Substitutions in a minibinder against a putative nucleotide hydrolase

The target is putative 2'-deoxynucleoside 5'-phosphate N-hydrolase 1 from Lactobacillales.

Target sequence: MKIYFAAAIRGGREDRQLYQKLISFLKMNKHQQVLTEHIGSSQLISTRESKLSDKEIRDRDIDLLTQADLVIAETSQPSLGVGYELAQAEQQAKPVIILHRPGKSTLSAMINGTDYFKDKVHQYETLEDAKRVLNSELELVAKQIKNASEEK

Starting binder sequence: SPPMTPEELNDLQLELIVDPAVSPDDLRRLLRLRRRFRRAGPDPAPAALAEMARQVRAIARRAERARQ

All structures and binding outcomes here are computed predictions, with no measurements behind them.

The first candidate carries R34L, in the binder's second helix, and its predicted affinity falls steeply. In the starting design, our initial template, R34 lies against target D63 and forms a salt bridge with it. With leucine, the binder cannot be placed reliably, which suggests that a short hydrocarbon is no replacement for arginine's combination of reach and charge.

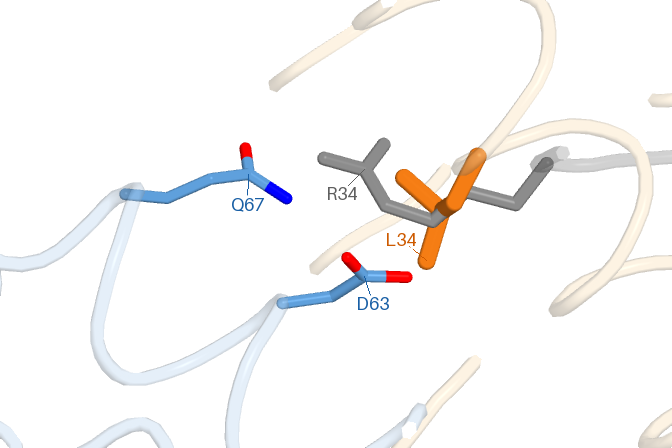
R34L near target D63 and Q67, with the old side chain in gray, the new one in orange and target residues in blue. Only one of the repeated predictions is pictured each time, with dashes for its possible hydrogen bonds; a bond that most other predictions lack is treated as absent in the text.

Following R28Q and R34K together, modelled binding is greatly reduced. Binder R28, also in the second helix, normally rests on target K51 and L52 and pairs with E56. Glutamine removes that charge, while lysine alters the group facing target D63. No convincing complex emerges, and the two effects cannot be separated.

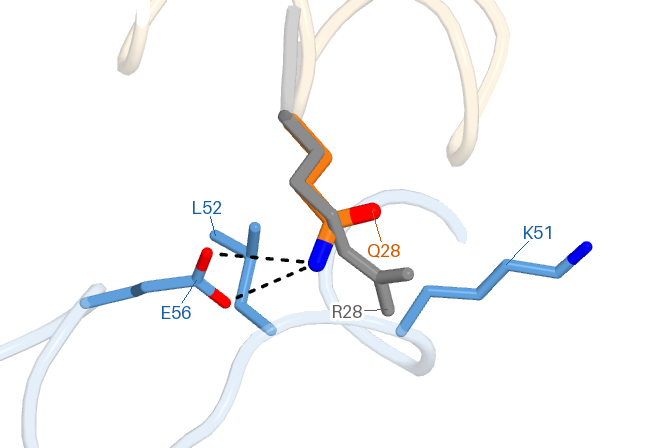
R28Q beside target K51, L52 and E56.

With R28A and L31F, computed binding moves sharply downward. Alanine strips away the side chain that pairs with target E56, and phenylalanine puts a rigid ring where binder L31 fits against target L52 and R60. Either could explain why the binder no longer has a well-defined position.

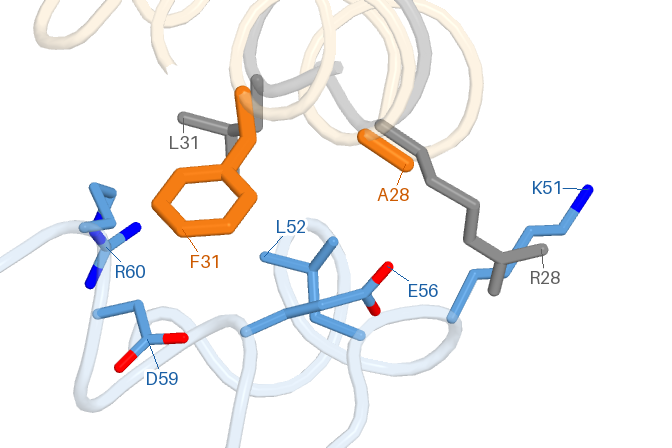
R28A and L31F with target K51, L52, E56, D59 and R60.

If the first helix takes I17E, the binder is expected to bind far less strongly. Its I17 nestles against target R60 and L64, with a backbone hydrogen bond to R48. Glutamate might seem a good partner for those arginines, but the docking becomes uncertain. Probably this spot needs a nonpolar surface against the leucine and the aliphatic stem of R60.

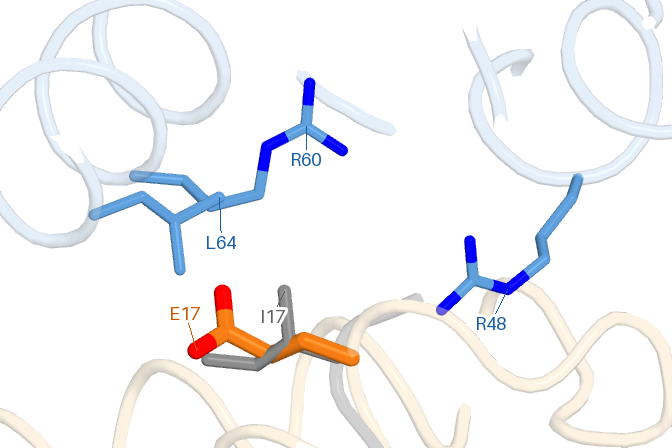
I17E laid onto the template's pose, with target R48, R60 and L64.

Given V18K, predicted binding rises. Valine at this first-helix position touches target L35 and E37 but offers nothing to the carboxylate. Lysine still lies along E37, adds a salt bridge to it and donates a hydrogen bond to the backbone of target V34. Binder E15 also gains a hydrogen bond to target Q33. The better polar match plausibly explains the gain, and this candidate becomes the template.

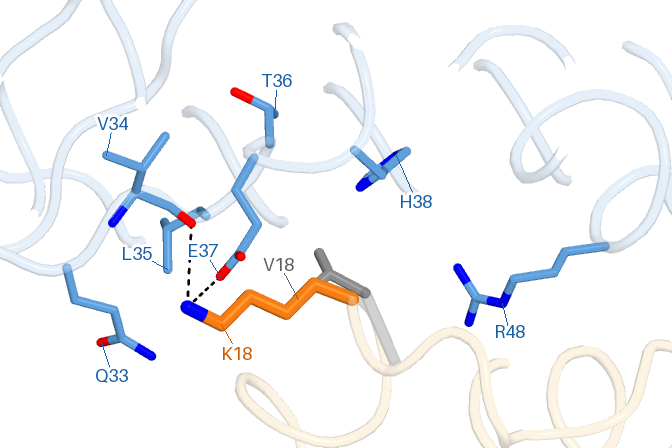
V18K among target residues including Q33, V34, L35 and E37.

Where E15Y is made, modelled affinity slips. Tyrosine gives up the first helix's hydrogen bond to target Q33 and finds no lasting partner, while binder R34 loses its contact with target Q67. The ring apparently adds bulk without adding useful interface.

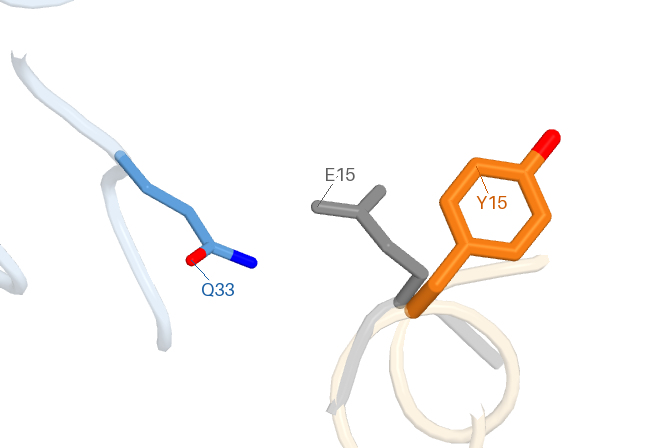
E15Y near target Q33.

Following A45D, predicted binding is essentially unaltered. This position is in a binder loop, and neither alanine nor aspartate makes steady contact with the target, so the new charge presumably has little to act on. The template keeps alanine.

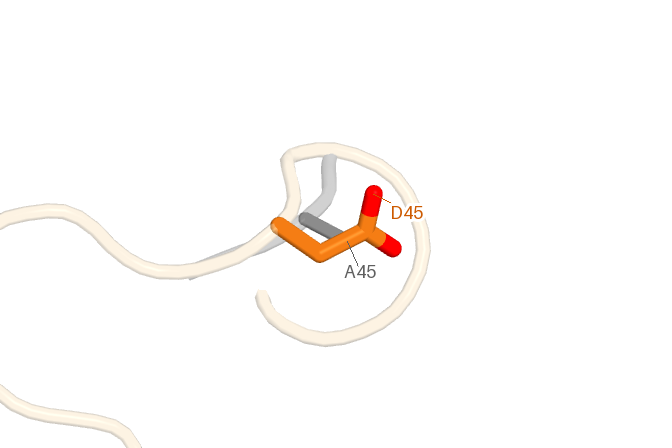
A45D, with no target residue close enough to draw.

After R28Y and R38L, both in the second helix, computed binding moves neither up nor down appreciably. Tyrosine trades the salt bridge to target E56 for packing against it and stays on L52. Leucine gives up a salt bridge to target D63 and only grazes that residue, and binder R34 comes off target Q67. Those two bridges seem dispensable in this combination, though one substitution could be offsetting the other. Neither is kept.

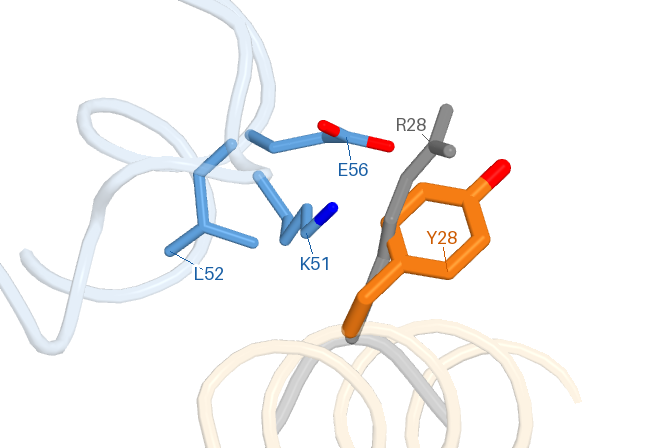
R28Y beside target K51, L52 and E56.

If the template takes L27F, it is expected to bind less strongly. Phenylalanine touches the same target residues as the second-helix leucine, R48 and L52, but the surrounding contacts change. Binder I17 leaves target R60, and binder R28 exchanges its packing on target K51 and L52 for a hydrogen bond to the K51 backbone. The ring may disturb its neighbors without making a new interaction to pay for it.

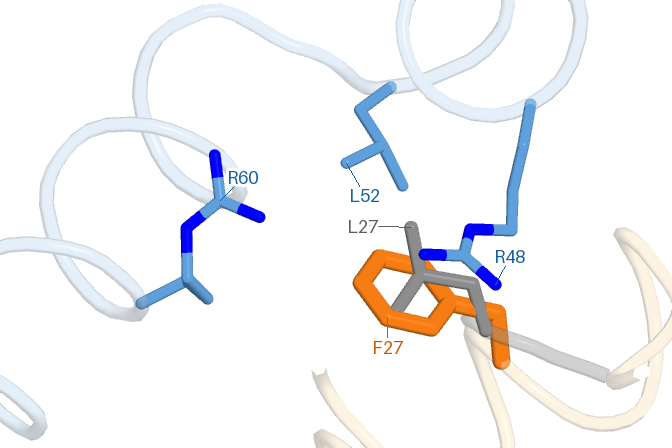
L27F with target R48, L52 and R60.

Given L14Q, modelled binding drops a long way. Binder L14 projects from the first helix onto target K2, L35 and Q67, and with glutamine there is no trustworthy bound arrangement. The two side chains are similar in size, so the likely cost is a polar amide where leucine covered hydrophobic surface.

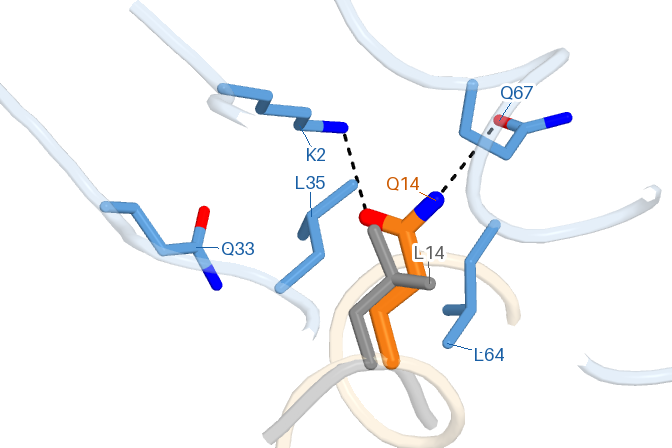
L14Q with target K2, Q33, L35, L64 and Q67.

Where L27Y is made, predicted affinity climbs. Tyrosine keeps the contacts with target R48 and L52, and it also leans on R60 and hydrogen bonds to it. Binder L14 and R28 lose touch with target K2 and K51, respectively, and the backbone bond from binder I17 to target R48 goes. Since phenylalanine fared worse in the same template, the hydroxyl is probably what makes the ring worthwhile. L27Y joins V18K in the template.

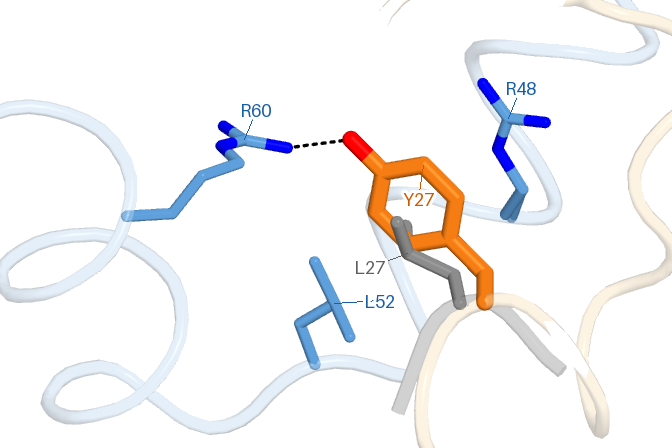
L27Y with target R48, L52 and R60.

Following E15V and L31E, computed binding is much reduced. Valine cannot hydrogen bond to target Q33, and glutamate touches target R60 without forming a salt bridge or keeping leucine's contact with L52. Binder R28 also leaves L52, while binder I17 leaves R60 and regains its backbone bond to target R48. Poorer cover of the nonpolar patch is a plausible cause, but both substitutions may contribute.

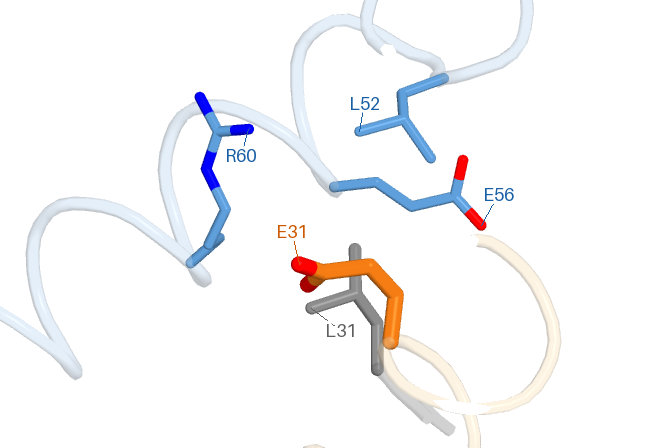
L31E beside target L52, E56 and R60.

With L14W and I17M, modelled binding moves far downward. Tryptophan spreads over target Q33, L35 and L64 and hydrogen bonds to Q33, leaving Q67, while methionine holds target R60 but not L64. Meanwhile binder E15 loses target Q33, and binder K18 loses both its packing and its salt bridge with target E37. The new side chains seem to change how the first helix sits, although neither can be singled out.

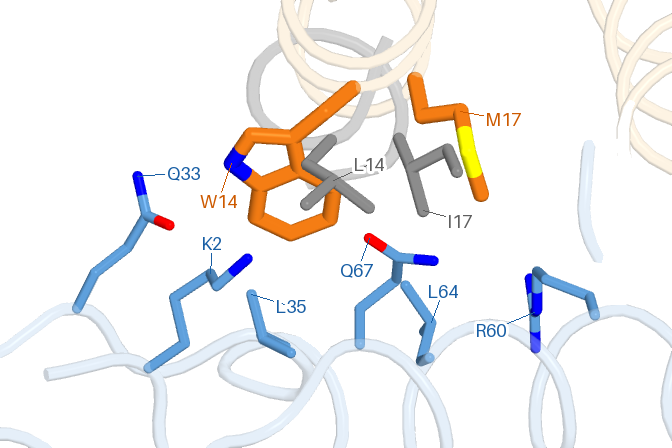
L14W and I17M among target residues including Q33, L35, R60 and L64.

If the template takes A21Y and A45D, it is expected to bind more strongly. Binder A21, in the loop between the first two helices, has no stable target contact, whereas tyrosine reaches the hydrophobic side chain of target L44. Binder R28 also swaps packing on target L52 for a hydrogen bond to the K51 backbone. A45D still makes no lasting contact and was neutral alone, so the tyrosine probably supplies the gain. Both substitutions are carried forward.

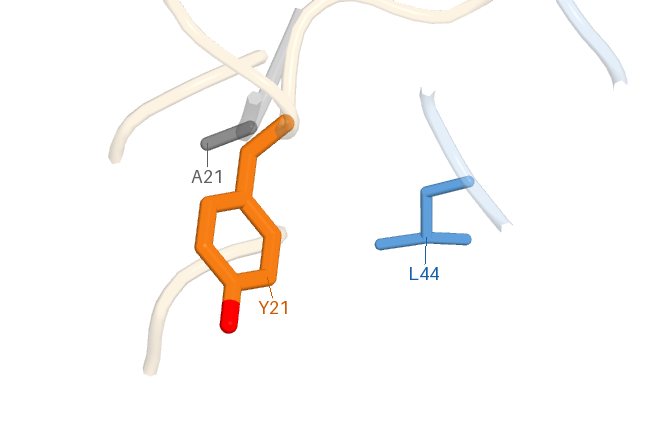
A21Y near target L44.

Given K18H, predicted binding drops sharply. Histidine still touches target E37, but it is shorter and mostly uncharged, and the salt bridge disappears. Binder E15 loses its bond to target Q33, and binder I17 and R34 stop packing against target R60 and D63, respectively. This suggests that the lysine's charge pair helps seat the wider interface.

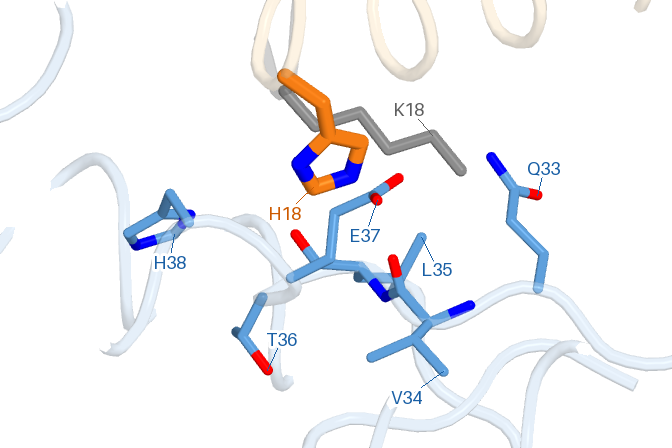
K18H among target residues including V34, L35, E37 and H38.

Where R34K is made alone, modelled affinity falls steeply. Lysine preserves the salt bridge to target D63 but no longer lies against that residue, and binder L14 and I17 lose target Q67 and R60, respectively. Taken with R34L, this implies that charge is insufficient and that arginine's length and flat guanidinium group matter.

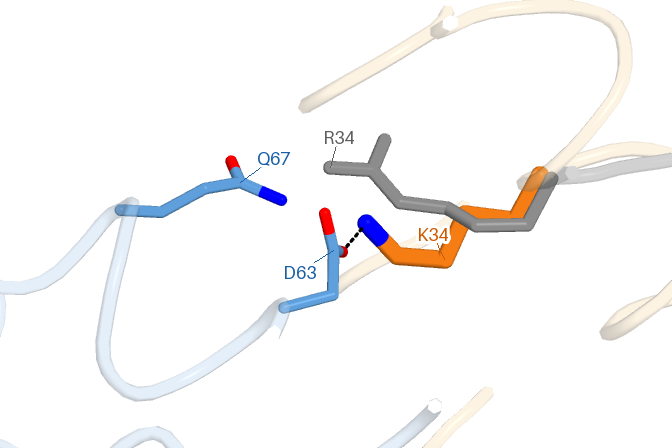
R34K near target D63 and Q67.

Following L14V, computed binding is reduced. Leucine sits firmly on target L35 and Q67, whereas the shorter valine only brushes them and Q33. New contacts from binder K18 to target L35 and from binder R34 to target Q67 do not make up the difference. The loss is milder than with glutamine, consistent with a site that needs hydrophobicity first and adequate reach as well.

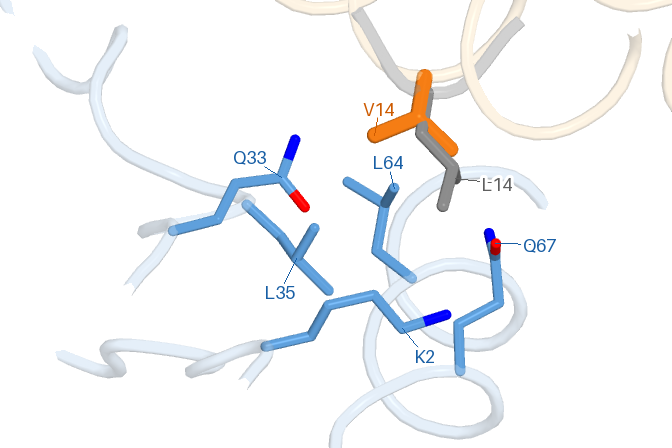
L14V with target K2, Q33, L35, L64 and Q67.

After P24V and Y27F, predicted binding moves far below that of the template. Valine, early in the second helix, keeps proline's contact with target K51 and adds R48. Phenylalanine retains the ring's packing but cannot hydrogen bond to target R60. Despite some gains elsewhere, binder L14, L31 and R34 lose their packing on target L35, L52 and D63, respectively. The result fits a role for the hydroxyl, though replacing the rigid proline may also cost something.

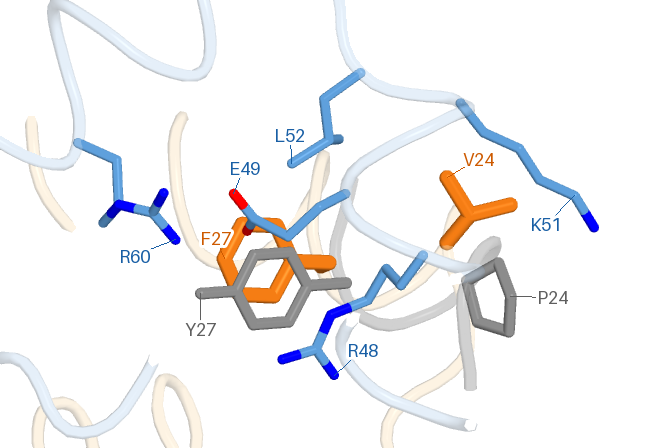
P24V and Y27F with target R48, E49, K51, L52 and R60.

If the template takes R38D, it is expected to bind less strongly. Arginine rests against target D63 in a salt bridge, while aspartate makes no persistent contact. Leucine was tolerated here alongside R28Y, so the penalty may come from placing one carboxylate near another as well as from losing the bridge. The template keeps arginine.

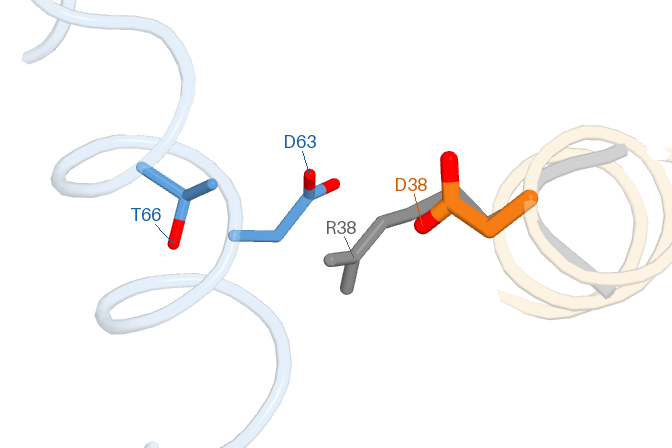
R38D near target D63 and T66.

The best design overall carries V18K, A21Y, L27Y and A45D. Its interface is modelled with confidence, and it is predicted to bind far better than the starting binder.

Final binder sequence: SPPMTPEELNDLQLELIKDPYVSPDDYRRLLRLRRRFRRAGPDPDPAALAEMARQVRAIARRAERARQ

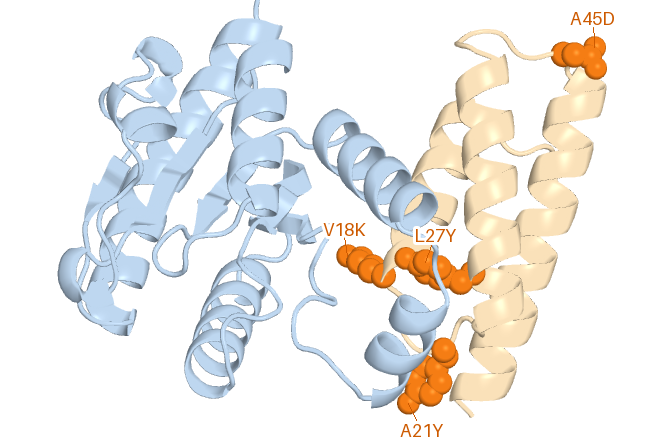
The final complex, with the target in pale blue, the binder in pale orange and side chains that differ from the start as orange spheres.

Against this target, the predictions favor aliphatic packing surrounded by well-matched polar groups. The binder's L14 covers target L35 and Q67, its I17 meets target R60 and L64, and its L31 meets target L52 and R60, although position 31 was only varied alongside other substitutions. Around these, the preferred binder residues are lysine at 18 for target E37, tyrosine at 27 for packing and hydrogen bonding with target R60, and specifically arginine at 34 for target D63. Glutamate at 15 suits target Q33, and tyrosine at 21 appears to extend the interface usefully onto target L44.

Binder positions 28 and 38 show some latitude when changed together, and 45 seems indifferent to alanine or aspartate. The predictions argue against polar groups at the aliphatic positions, a shorter side chain at 14, histidine at 18, phenylalanine at 27 and an acid at 38. Candidates with large rings at 14 or 31 also fare poorly, though each carries a second substitution that may share the cost.